The target is phosphoserine phosphatase from Actinomycetes.

Target sequence: MTFLHVFDMDGTLIRGTSASVQVARTCETEAELADLERAFSAGEIDTKAFAAALHAMWSDVTEEHVDRAFADTPFLDGIADVCADIRERGERSIVVTMSPDFFARRLLGFGFDDVAASRFPALPFARPLDPDAILVPQDKVRIVEESRQAAEIPVERCVAYGDSMSDAPLFGHLAHSVAVNADHHLAGIAGAEYRGTSLLEAYARGRELVAAA

Starting minibinder sequence: SERERRLEEVVAEVYRKARRAKRLYDQVVARGGLSKADKERLENAKRQLKAAAEFVEEMKDDLSKYQDFQNLVGMLESIIERLEEIQERQRRQ

Here is the predicted structure of the unmutated complex.
Amino acid sequence: MTFLHVFDMDGTLIRGTSASVQVARTCETEAELADLERAFSAGEIDTKAFAAALHAMWSDVTEEHVDRAFADTPFLDGIADVCADIRERGERSIVVTMSPDFFARRLLGFGFDDVAASRFPALPFARPLDPDAILVPQDKVRIVEESRQAAEIPVERCVAYGDSMSDAPLFGHLAHSVAVNADHHLAGIAGAEYRGTSLLEAYARGRELVAAA
Amino acid sequence: SERERRLEEVVAEVYRKARRAKRLYDQVVARGGLSKADKERLENAKRQLKAAAEFVEEMKDDLSKYQDFQNLVGMLESIIERLEEIQERQRRQ
């Protein structure tokens, strides 16, 4: 019987920052992004409005900007080794993130089997954002259900790795979860916790959970 | 202020109730079904979901971390849905 490992990107695979911040650094929009993040956190704008604001703010962002952002991103150590171990065991891995697909899809280079992300138009943007393609936290539950069912994996054989309350619906849905450098409230909900710089060690906590099941 | 202190106390209590609901789910999964006592806990979790959802909407303008509380409501919804699926499967047997 195989397992599905589900990874958040921002704060989980990326230490101490987010894909949006990394992109904002390449085009000097960090202050504008911070204002948007504060408004989103307070509920003044929703996820779709946040994505629309990014789309407008980054009208001149190119693939080259995103390549630089990705190259400068402080990823946890050992991501490729984790992906290789999952595959060697005949298990599956997926990244599920609300962040833009133009950044997140680059993670396939580490060896993840799939990446599900908010779909943005091709860079540089010349088409309007499709609000129905922007993910919200509940969509992580739906995507995991679709992915596990397509691979015929029982819900009890799914493990989530995450850092923030945006992962809370998924952590509530699954029996196995690892809080990685996480918000205190999420850590209090998770089945295990890891703080540090190695995804291999976070993944070891996930292995312990599935071994006990 | 008094309003801010009261808000913080309610927020902390909502998080504690959410953790309790998650533990119920984990225990039910480990046992492979709901006991009679678990069914009462499930009904309590449903009341807690309704209260949390109402609180979030009532206090929307006062919450700097409003989105986190919406995610907490989403977590409770996921837990309850999973428990109800287990309960329904058990009833058919």

Every structure and binding effect described here is computed rather than measured.

The first candidate, R19Y+D68L, is predicted to impair binding severely relative to the starting design, which remains the parent. In helix 1, R19 lies against target G188 and I189, whereas tyrosine only grazes them. In helix 3, L68 keeps the aspartate's contact with target M165 and removes a negative charge near target D183. That should relieve repulsion, but any benefit seems outweighed as binder Y15, K22 and Y25 also lose packing contacts.

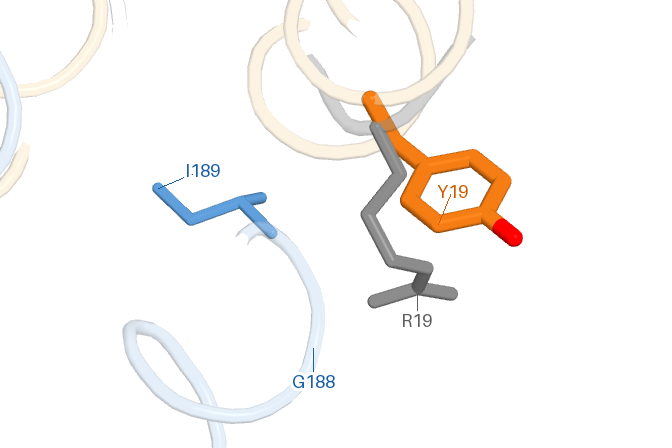
R19Y beside target G188 and I189, with the old side chain in gray, the new one in orange and target residues in blue. Each close-up shows one of several predicted models, with close polar atoms joined by dashes; only those that persist from model to model count as bonds in the text.

With K60F+L72R, the design is far less likely to bind, by the model. In the parent, K60 skims target A42 and G43, and L72 rests on target M165. The candidate has no reliable pose, so its contacts cannot be read. Placing a charged arginine against nonpolar methionine is one plausible cost.

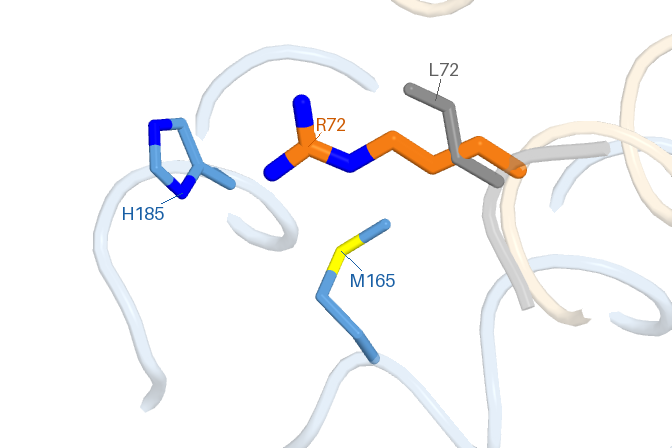
L72R with target M165 and H185.

Y15F+L63F sharply reduces predicted binding. F15 still meets target M165 and H185, and loop residue 63 still only brushes target A42, so the edited sites explain little. Elsewhere, binder Y25 and S78 lose their hydrogen bonds to the backbone of target H173 and P169, respectively, suggesting that even conservative edits can disturb the fit at a distance.

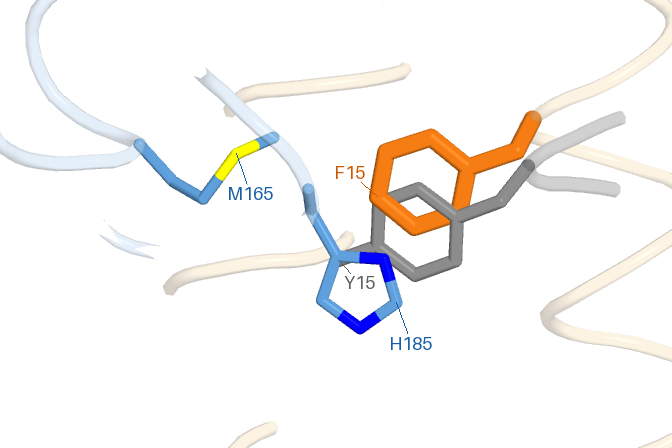
Y15F next to target M165 and H185.

Y15L+N71Q gives a much poorer predicted binder. The smaller L15 reaches target H185 but no longer M165. Q71 keeps the packing against target P137 and M165 but lacks the asparagine's hydrogen bond to the M165 backbone. Glutamine offers the same amide one carbon farther out, which may misplace it for that bond.

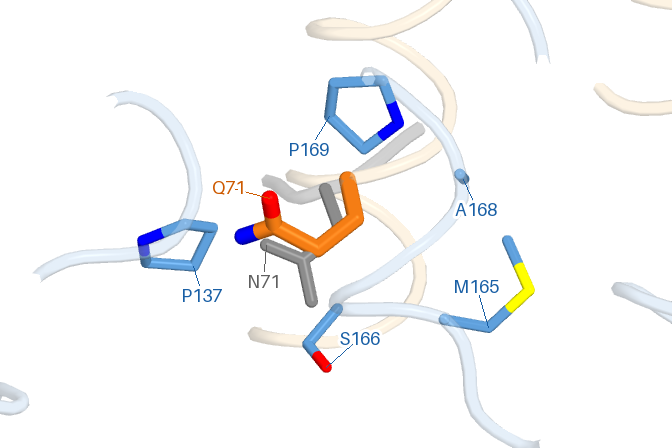
N71Q among target P137, M165, S166, A168 and P169.

For R41Y+S78V, predicted affinity increases, and this candidate becomes the parent. Binder position 41 has no stable target contact before or after. V78 gives up serine's hydrogen bond to the target P169 backbone but stays against target H173, while binder N71 and M75 gain packing on target S166 and P169, respectively. Helix 3 may sit more snugly, though neither edit can be credited alone.

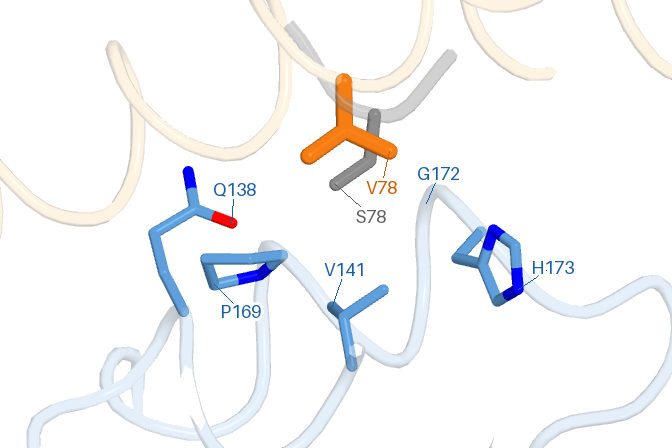
S78V with target Q138, V141, P169, G172 and H173.

F55N+F69L is predicted to impair binding greatly. Neither position holds a steady contact with the target in either design, so direct contacts do not explain this. Removing both aromatic rings may alter the binder's internal packing. Consistent with an indirect effect, binder Y15 leaves target M165, and binder S64 loses its backbone hydrogen bond with target A42.

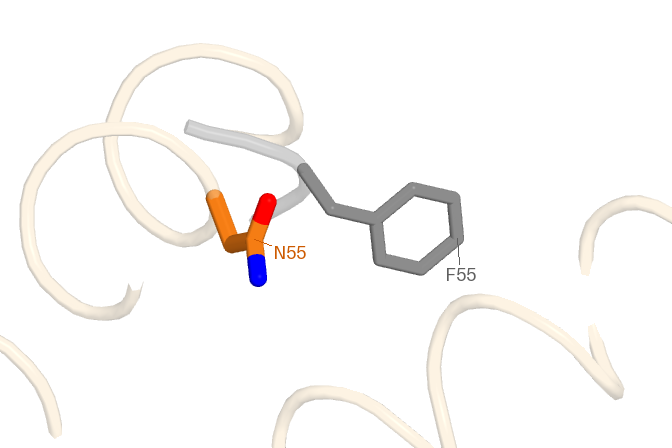
F55N, with no target residue near enough to be drawn.

Predicted affinity falls steeply with K65R+D68E. R65 grazes target S41, as lysine does, and now also target H185. E68 retains both the contact with target M165 and the like charge near target D183. The longer side chains may fit less comfortably, but the nearly unchanged contacts give no clear reason for so large a drop.

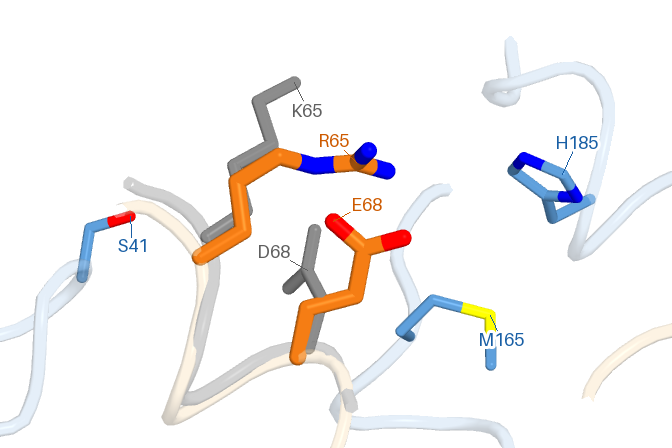
K65R+D68E near target S41, M165 and H185.

Q27E+F55N is predicted to improve binding, and both edits pass into the new parent. Position 27 has no stable target contact either way, but the binder shifts its pose. N55, in helix 2, now lies against target H185 and hydrogen-bonds to its side chain and backbone, which a phenylalanine ring cannot do. Binder R3 gains a salt bridge with target E44, and binder K36 and A37 join the interface, while Y15 and R19 lose contacts. Since F55N also appears in the much poorer F55N+F69L, its value seems to depend on the accompanying edit.

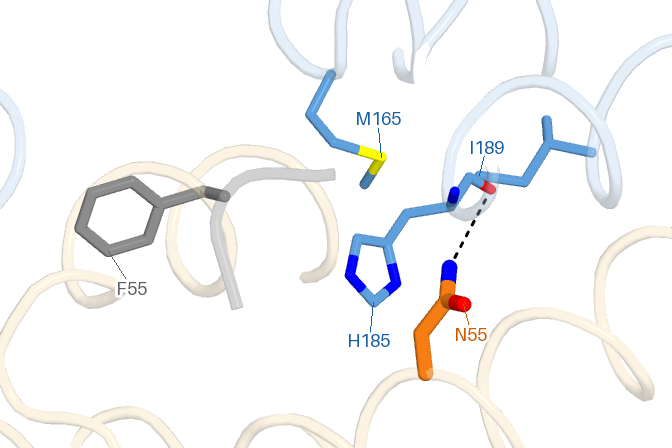
F55N with target M165, H185 and I189, the old binder superimposed on the new pose.

D68Y+V78N leaves predicted binding about unchanged, so the parent stays. Y68 adds target H185 to its contact with M165. N78 remains against target H173 and forms hydrogen bonds to target Q138 and the P169 backbone. Losses in helix 2 may offset these gains: binder A51 leaves target G188, and binder E58 loses its hydrogen bond to target H184.

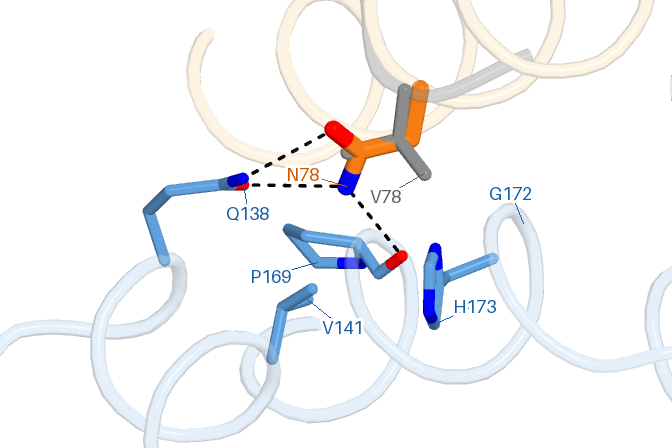
V78N among target Q138, V141, P169, G172 and H173.

By the model, R47M+V78A is much less likely to bind. R47 hydrogen-bonds to the backbone of target I189 and A190; methionine has no side-chain donor and makes no lasting contact. A78 still touches target H173. The pose moves, bringing binder Y15 back to target H185 and breaking contacts made by binder R3, K36 and A37. R47 may therefore help anchor the parent's pose.

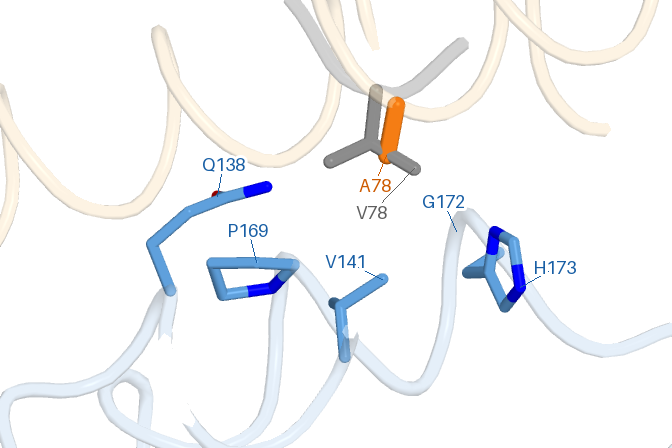
V78A beside target Q138, V141, P169, G172 and H173.

Predicted binding is reduced by E40H+I79Y. E40 rests against target A213, whereas histidine merely brushes target A175. Y79 meets target G172 just as isoleucine does, gaining no partner for its extra bulk. Binder K36 loses its hydrogen bond to the target A213 backbone, and binder Y41 comes off target L174, suggesting that this stretch of helix 2 loosens.

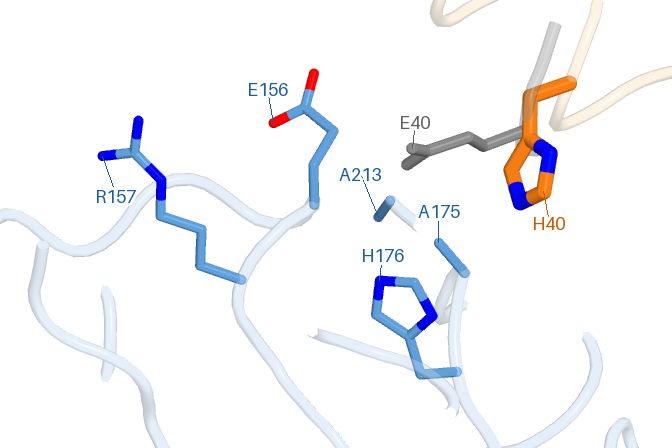
E40H with target E156, R157, A175, H176 and A213.

N44A+R82K makes a far poorer predicted binder. The N44 amide hydrogen-bonds to the backbone of target F171 and L174, and alanine cannot replace those bonds. K82 keeps arginine's bond to the target H173 backbone and also engages that residue's side chain. Even so, the pose shifts and binder R3, K36 and A37 lose contacts, pointing to N44 as another likely anchor.

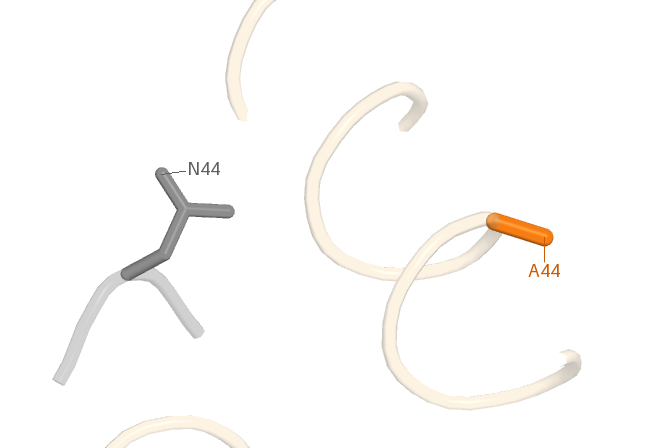
N44A, with the old binder superimposed on the new pose and no target residue close enough to show.

With R6A+R82Y, predicted affinity holds roughly level, and the parent is kept. A6 gives up only glancing contacts with target A42, G43 and E44. Y82 trades the hydrogen bond to the target H173 backbone for packing against target V155, a nonpolar partner suited to its ring. The exchange appears about even.

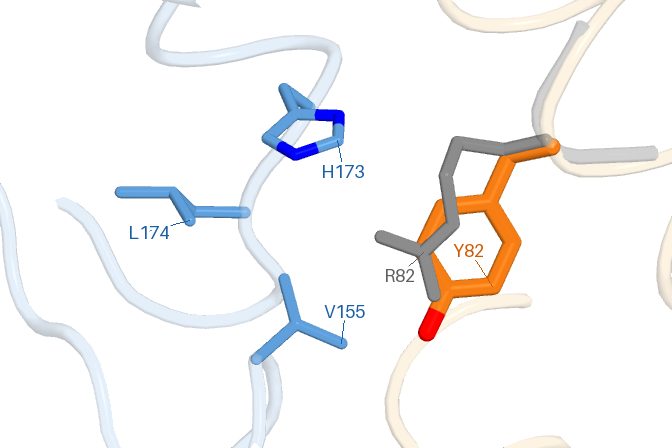
R82Y near target V155, H173 and L174.

Predicted binding is essentially unchanged by E40A+E58D, which is not carried forward. A40 loses the contact with target A213 and only skims target A175. The shorter D58 preserves the hydrogen bond to target H184 and the packing on H185, and adds a hydrogen bond to H185. Either the E40 contact matters little or the new bond compensates for it.

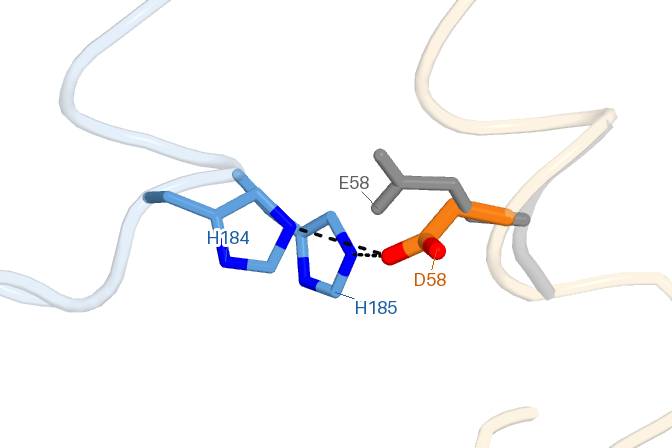
E58D beside target H184 and H185.

M75L+V78R greatly decreases predicted affinity. Like methionine, L75 sits against target A168 and I189. R78 keeps the contact with target H173, hydrogen-bonds to it, and extends to target V141 and P169. Yet the binder changes pose, and its R3, K36 and A37 lose contacts. Accommodating the long arginine or the branched leucine may cost more across the interface than it gains locally.

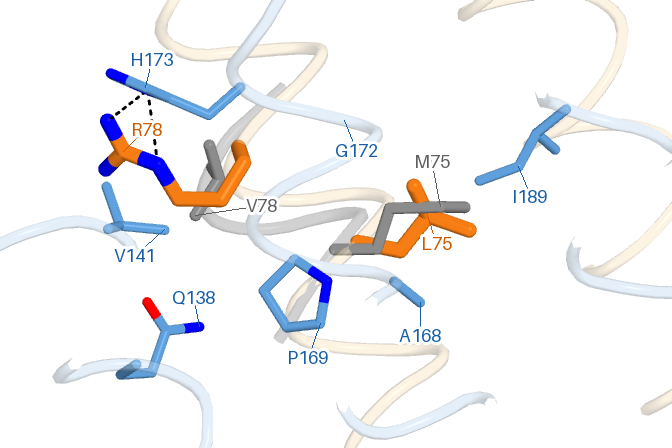
M75L+V78R with target V141, A168, P169, H173 and I189 among the residues drawn.

The best design overall carries Q27E+R41Y+F55N+S78V. It is a far better predicted binder than the start, with a confidently modelled interface.

Final sequence: SERERRLEEVVAEVYRKARRAKRLYDEVVARGGLSKADKEYLENAKRQLKAAAENVEEMKDDLSKYQDFQNLVGMLEVIIERLEEIQERQRRQ

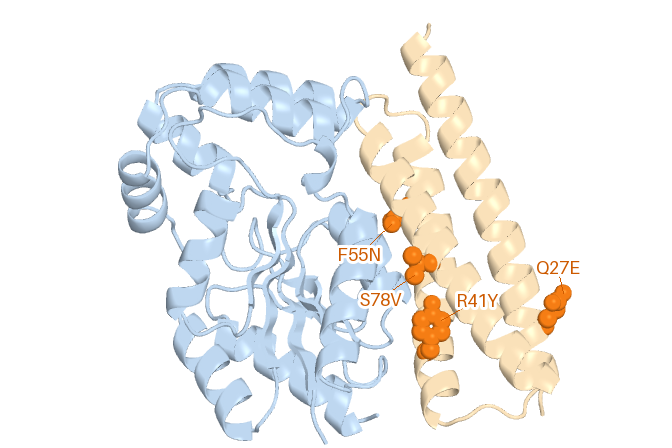
The whole final complex, with the target in pale blue, the binder in pale orange and side chains that differ from the start as orange spheres.

Against this target, the predictions favor an interface carried by helices 2 and 3. Helix 2 supplies hydrogen-bond donors for exposed target backbone: binder Y41, N44, R47 and Q48 engage target F171, G172, L174, I189 and A190. Farther along, a small amide at binder position 55 and an acid of either length at 58 suit target H185 and H184.

In helix 3, binder Y66 and Q67 pair backbone to backbone with target S41, and the short amide of binder N71 bonds to the target M165 backbone. Nonpolar binder L72, M75 and I79 cover target M165, A168, I189 and G172. Binder position 78 appears to accept a modest-sized valine or asparagine against target H173, and position 82 either arginine or tyrosine.

The predictions disfavor designs that remove the donors at binder positions 44 or 47, lengthen the amide at 71, put arginine at 72 or 78, or replace F55 and F69 together. These cautions are inferences from paired edits. More broadly, the predictions favor keeping both helices seated over adding contacts at any single residue.